Designing a minibinder for a polymerase nucleotidyl transferase domain

A surface that mixes charged side chains, hydrophobic patches and exposed backbone poses a chemical problem: a binder must cover the greasy parts while giving partners to the polar groups it removes from water. Here that surface belongs to a polymerase nucleotidyl transferase domain-containing protein from the Patescibacteria group.

Target sequence: MIHMKMSINQDLLEIVCNKQNISYIGLFGSQARGDAHPDSDVDVLVDFEQTKSYFELARVQEALEKVFDKKVDLVLRNKIKSTLKHYIFNDLTTLYEKR

Starting binder, 81 residues: SVRAEARRLFDELKGEGFERFLREFGGQPVSVRSIDAFARIIFDANRGRLAGRLENPEFRSAFMDLAKDYFLEHAARDDAQ

Structure prediction before any mutation:
């Protein structure tokens, strides 16, 4: 069994978060549990200081893919359905939170 | 223009009701990936109404963008409202 540990450039993450007005980003899913396959996407829960269009969200996802050097699926924290809260929050690991 | 035509057709189709399609995605989180999937399904479900415009990449892109923004705006709504 190969234990994959994702390397995160914290300085680059903070630059992207400031530039893209991210107020929160957390890791969940297989990457957060430590059982990710090398081809696994990085599931991130993201909140913003202001409303984003789809185009803006896609640009943020692209920027985050450079930070993680992996494919990223960007999930909106302010649109989590109640039926999914338990699943997402049980594994949630905060990577960045603006005070 | 092509963008104006895409908007007109999208608004017509939206007026006929998209709530059934929103419910089909009710078990998935709202994410960049699920927004893309919704837009593709709406486009494909309406291929007959879009005939003659399907091969125009500018039309397809404009229509897909409208569908993506629609899902982003409405996907978190509860059916009970």
């Amino acid at each position: 069994m190969i234990h994959m540990k994702m390397s995160i450039n914290q300085d680059l993450l903070e630059i992207v978060c400031n530039k893209q007005n991210i107020s929160y980003i957390g890791l969940f899913g297989s990457q957060a549990r430590g059982d990710a396959h090398p081809d696994s996407d990085v599931d991130v829960l993201v909140d913003f200081e202001q409303t984003k269009s789809y185009f803006e969200l896609a640009r943020v996802q692209e920027a985050l893919e450079k930070v993680f050097d992996k494919k990223v699926d960007l999930v909106l924290r302010n649109k989590i359905k109640s039926t999914l809260k338990h699943y997402i929050f049980n594994d949630l690991t905060t990577l960045y939170e603006k005070r | 223009s092509v963008r104006a035509e895409a908007r007109r057709l999208f608004d017509e189709l939206k007026g006929e009701g998209f709530e059934r399609f929103l419910r089909e995605f009710g078990g998935q989180p709202v994410s960049v990936r699920s927004i893309d999937a919704f837009a593709r399904i709406i486009f494909d479900a309406n291929r007959g109404r879009l005939a003659g415009r399907l091969e125009n990449p500018e039309f397809r892109s404009a229509f897909m963008d409208l569908a993506k923004d629609y899902f982003l705006e409405h996907a978190a709504r509860d059916d009970a409202q």

All structures and effects on binding described here are computed predictions, not laboratory measurements. Each trial alters the parent, meaning the best design so far. Residues belong to the binder unless marked as the target's.

1. Is the interaction with the target likely to be reinforced by D to N at position 65? No, it is likely left about as is. Neither side chain at this helix 3 position makes a steady target contact, which may explain why removing the charge matters little. The parent stays.

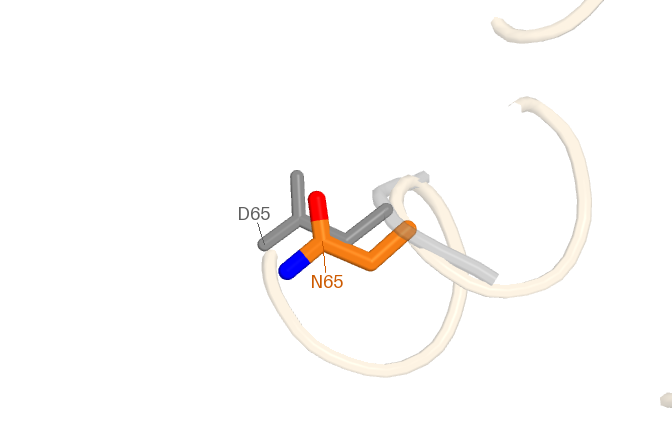
D to N at position 65, with the old side chain gray and the new orange; target residues, blue in other close-ups, are too distant to appear. The close-ups each come from a single predicted structure, whose polar contacts are dashed; the text follows the consensus of the predictions, so the two can differ.

2. Is the variant with G to F at position 27, P to I at 29, S to N at 31 and R to H at 33 a stronger binder? No, it is predicted to be far weaker, and is discarded. In the parent, P29 rests on target V75 and L84, S31 hydrogen-bonds to target D73, and R33 forms salt bridges with target D41 and D73. The variant cannot be placed reliably, and this trial singles out no one change.

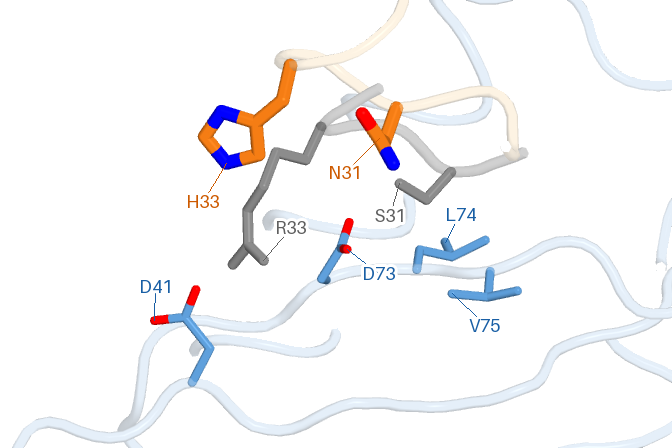
R to H at position 33 and S to N at 31, overlaid on the parent's pose, with target D41, D73, L74 and V75.

3. Can S to A at position 31 be regarded as beneficial for engaging the target? No, it is predicted to be severely detrimental, and is dropped. This loop serine lies against target V75 and hydrogen-bonds to target D73. Alanine lacks the hydroxyl and yields no trustworthy binding arrangement, suggesting that the bond helps anchor the loop.

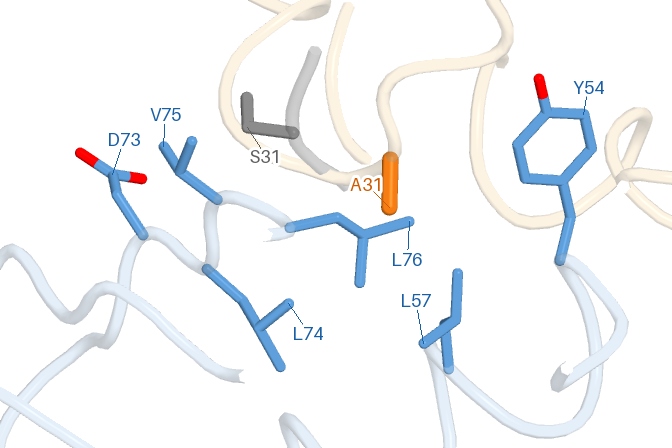
S to A at position 31, with target residues including D73 and V75.

4. Is the interaction likely to be reinforced by F to H at position 25, I to A at 41 and K to R at 68? No, it is likely much the same, so the parent stays. F25 only grazes target K81, while H25 and both residues at 41 lack steady target contacts. Arginine at 68, long and positive like lysine, keeps the contact with target Y54.

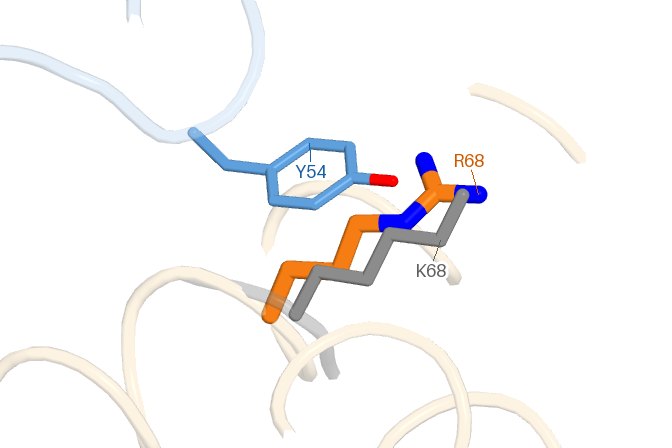
K to R at position 68, beside target Y54.

5. Is the variant with G to Y at position 26, P to W at 29, R to Y at 33 and A to E at 76 a stronger binder? No, its predicted binding is far weaker, and it is set aside. No dependable complex emerges. Tyrosine cannot reproduce the salt bridges of R33, and bulky rings may disturb the loop where the G26 backbone bonds to target K81, but these effects cannot be separated.

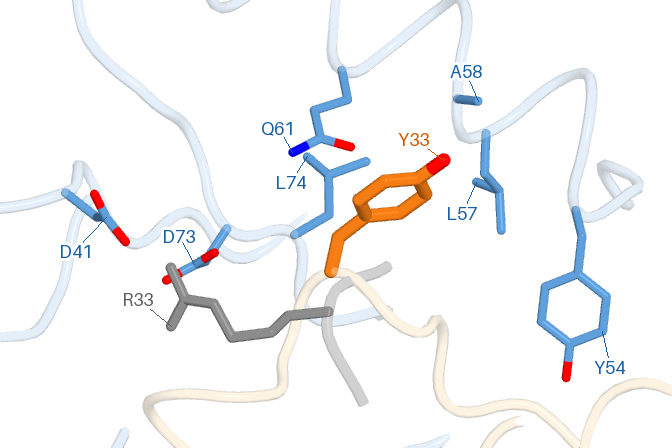
R to Y at position 33, with target residues including D41 and D73.

6. Can L to I at position 72 be regarded as beneficial? Yes, it is predicted to be beneficial, and this variant becomes the parent. Leucine in helix 3 touches target S53, Y54, L57 and K79, whereas isoleucine keeps only the backbone hydrogen bond to target K79. Elsewhere, D78 gains a hydrogen bond to the backbone of target S82. Branching nearer the backbone may reseat the helix, though the local contacts do not explain the gain.

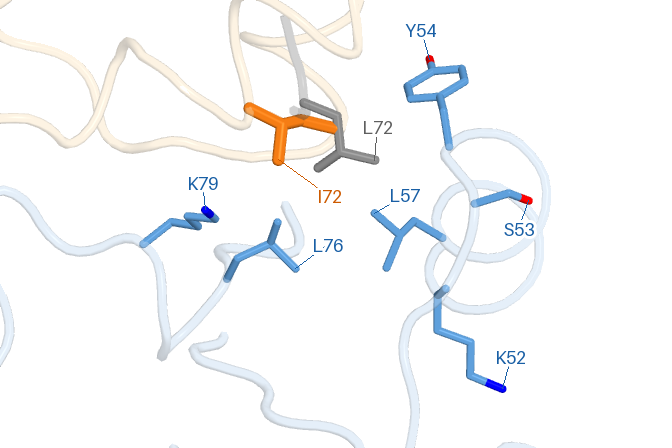
L to I at position 72, with target residues including Y54, L57 and K79.

7. Is the interaction likely to be reinforced by V to L at position 32? No, it is likely undermined badly, so valine stays. At the start of helix 2, valine nestles among target Y54, L57, A58 and Q61. Leucine keeps the backbone hydrogen bond with target L74 and adds packing there, but loses target A58, and the bond from D78 to target S82 disappears. The larger side chain may shift the binder out of a snug fit.

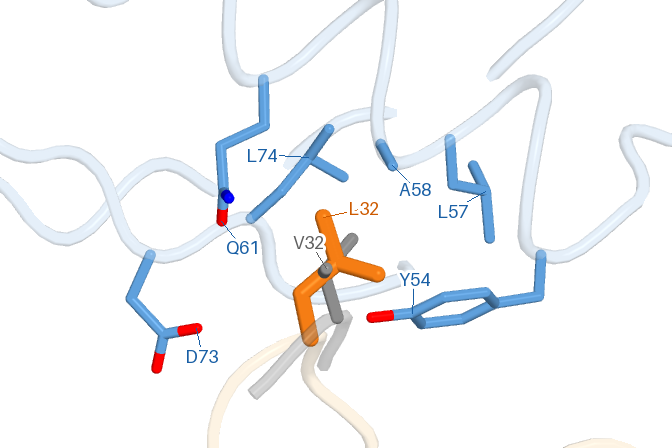
V to L at position 32, with target residues including A58 and L74.

8. Is the variant with P to I at position 29, D to Y at 36 and D to F at 65 a stronger binder? No, it is modelled as much weaker and is not kept. In the parent, P29 meets target V75 and L84, and D36 meets target Y54; the variant's placement is uncertain. Losing proline's rigidity could loosen the loop, although either new aromatic ring might also contribute.

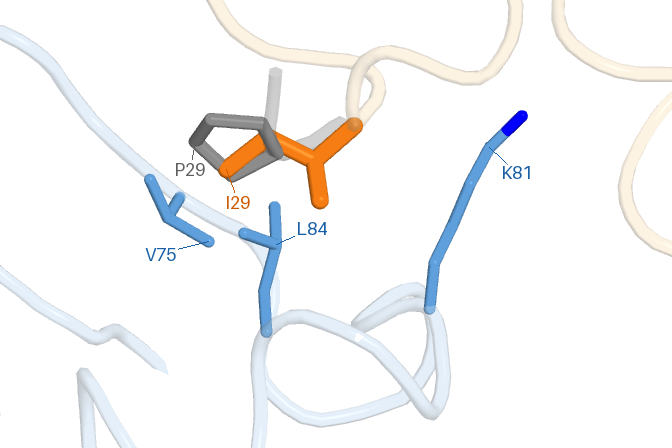
P to I at position 29, with target V75, K81 and L84.

9. Can D to P at position 36 be regarded as beneficial? No, it is predicted to be highly detrimental, and is dropped. Aspartate leans on target Y54, while the proline variant finds no convincing fit. Proline lacks a backbone amide hydrogen and may distort helix 2, which also carries V32 and R33.

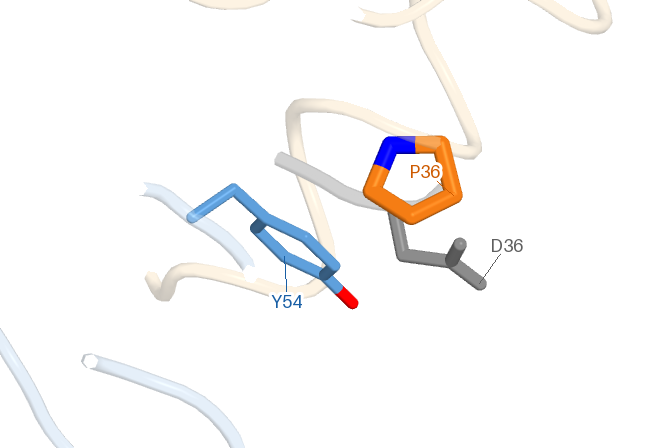
D to P at position 36, overlaid on the parent's pose, beside target Y54.

10. Is the interaction likely to be reinforced by V to I at position 32, K to P at 68 and A to W at 75? No, it is likely greatly undermined, and the parent stands. V32 and K68 both contact target Y54, and A75 skims target K81; their replacements cannot be located with confidence. Added bulk and a proline within helix 3 are both plausible causes.

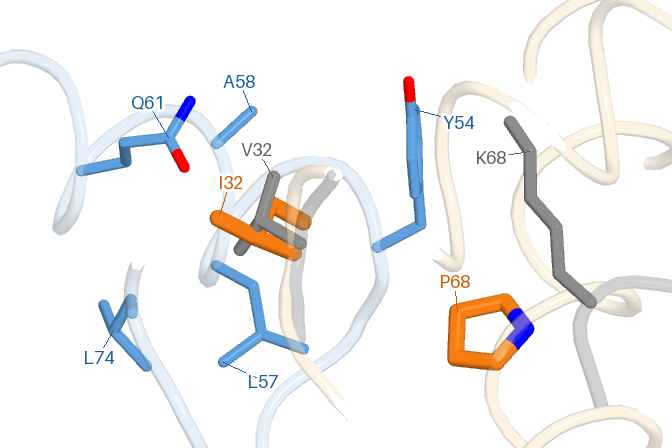
V to I at position 32 and K to P at 68, with target residues including Y54 and L57.

11. Is the variant with A to I at position 76 a stronger binder? No, it is predicted to be far weaker, so alanine stays. Both side chains lie against target K79, so the contacts leave the loss unexplained. This end of helix 3 may be poorly suited to a larger, branched residue.

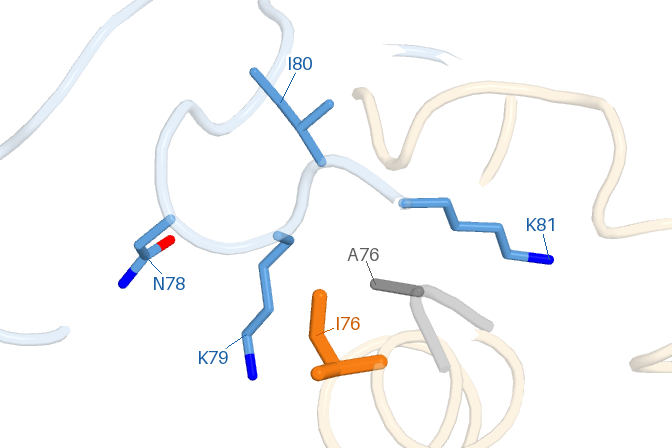
A to I at position 76, with target N78, K79, I80 and K81.

12. Can S to M at position 31, V to D at 32, R to Y at 33 and D to M at 36 be regarded as beneficial together? No, they are predicted to be very detrimental, and are discarded. No reliable binding geometry remains. The set removes the hydroxyl and positive charge facing target D73 and puts an acid in a largely hydrophobic niche, any of which could be costly.

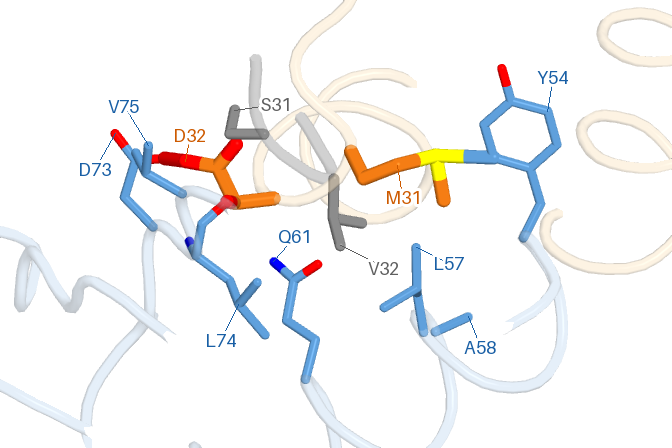
V to D at position 32 and S to M at 31, with target residues including Y54, L57 and D73.

13. Is the interaction likely to be reinforced by R to H at position 33? No, it is likely undermined severely, so arginine stays. Histidine still touches and hydrogen-bonds to target D73, but the salt bridges to target D41 and D73 vanish. Being shorter and mostly neutral, it probably lacks the reach and charge this acidic patch favors.

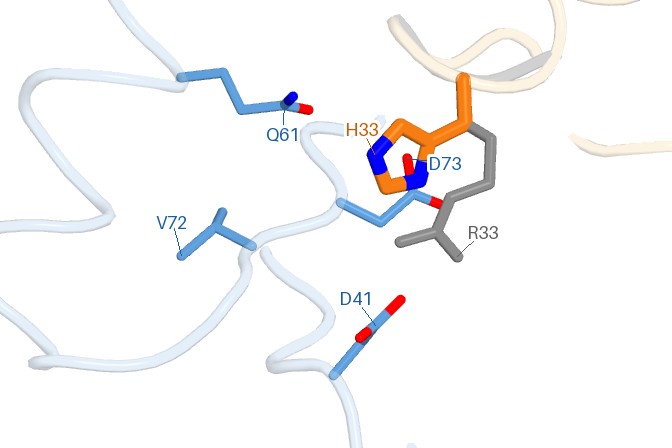
R to H at position 33, with target D41, Q61, V72 and D73.

14. Is the variant with F to Y at position 25, Q to L at 28, V to L at 32 and P to E at 57 a stronger binder? No, it is computed to be far weaker and is not kept. Its contacts are uncertain, but in the parent F25, Q28 and P57 have little or no hold on the target. Leucine at 32, already damaging alone in trial 7, is the leading suspect.

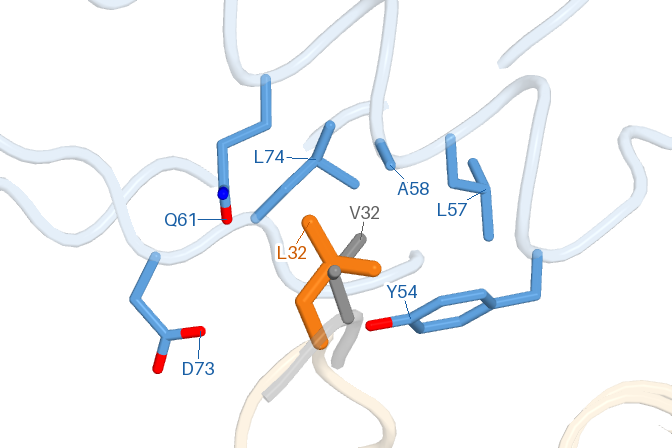
V to L at position 32, with target residues including Y54, A58 and L74.

15. Can D to R at position 36, F to T at 43 and D to G at 79 be regarded as beneficial? Yes, the set is predicted to be beneficial, and all three pass into the parent. Where aspartate sits against target Y54, arginine only brushes target Y54 and Q61. Positions 43 and 79 have no steady target contact before or after. However, V30 gains packing against target L76, and M64 against target Y54 and F55. Better hydrophobic burial may explain the gain, which cannot be assigned to one change.

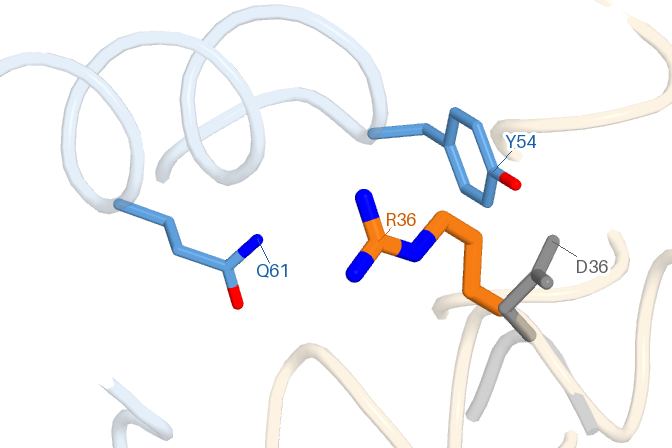
D to R at position 36, with target Y54 and Q61.

16. Is the interaction likely to be reinforced by G to D at position 27, R to Q at 36, D to N at 65 and H to N at 74? Yes, it is likely reinforced, and all four are kept. Where glycine scarcely reaches target K81, D27 forms a salt bridge, and the backbones of Q28 and A75 gain hydrogen bonds to the same lysine. Q36 restores packing against target Y54. N65, like D65 in this parent, touches target S53 and bonds to the backbone of target Y54, while position 74 remains without steady contact. The network around target K81 is a plausible source of the gain, but no change is isolated.

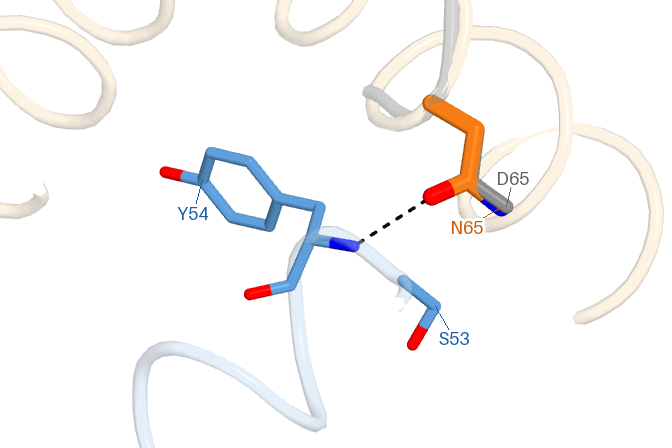
D to N at position 65, with target S53 and Y54.

The best design overall comes from trial 16, also carries the changes from trials 6 and 15, and is predicted to bind far better than the start.

Final sequence: SVRAEARRLFDELKGEGFERFLREFGDQPVSVRSIQAFARIITDANRGRLAGRLENPEFRSAFMNLAKDYFIENAARDGAQ

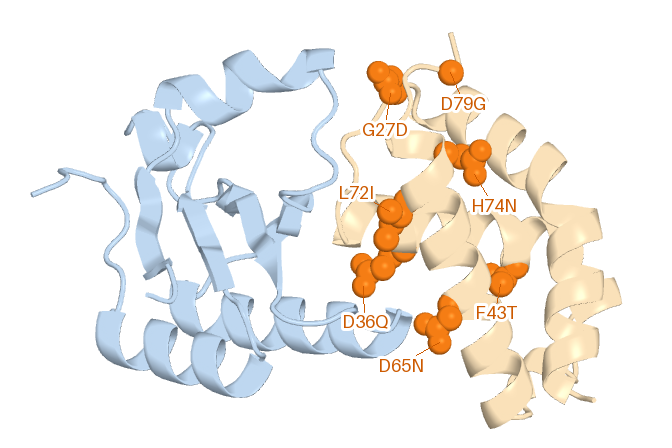
The final complex, with the target pale blue, the binder pale orange and side chains that differ from the start as orange spheres.

The predictions favor a binder whose backbone at V30 and V32 pairs with the target's strand at L76 and L74. That segment prefers a small hydroxyl at 31 for target D73, a compact valine at 32 beside target L57 and Q61, and a long, positive arginine at 33 for the acidic patch.

Around this core, the best model surrounds target Y54 with I35, Q36, A39, M64 and K68, and sets I72 against target L76 and K79. It also offers target K81 an acid at 27, although that change is tested only in combination. The predictions argue against alanine at 31, leucine at 32, histidine at 33, proline at 36 and isoleucine in place of the small alanine at 76, each of which is very costly on its own.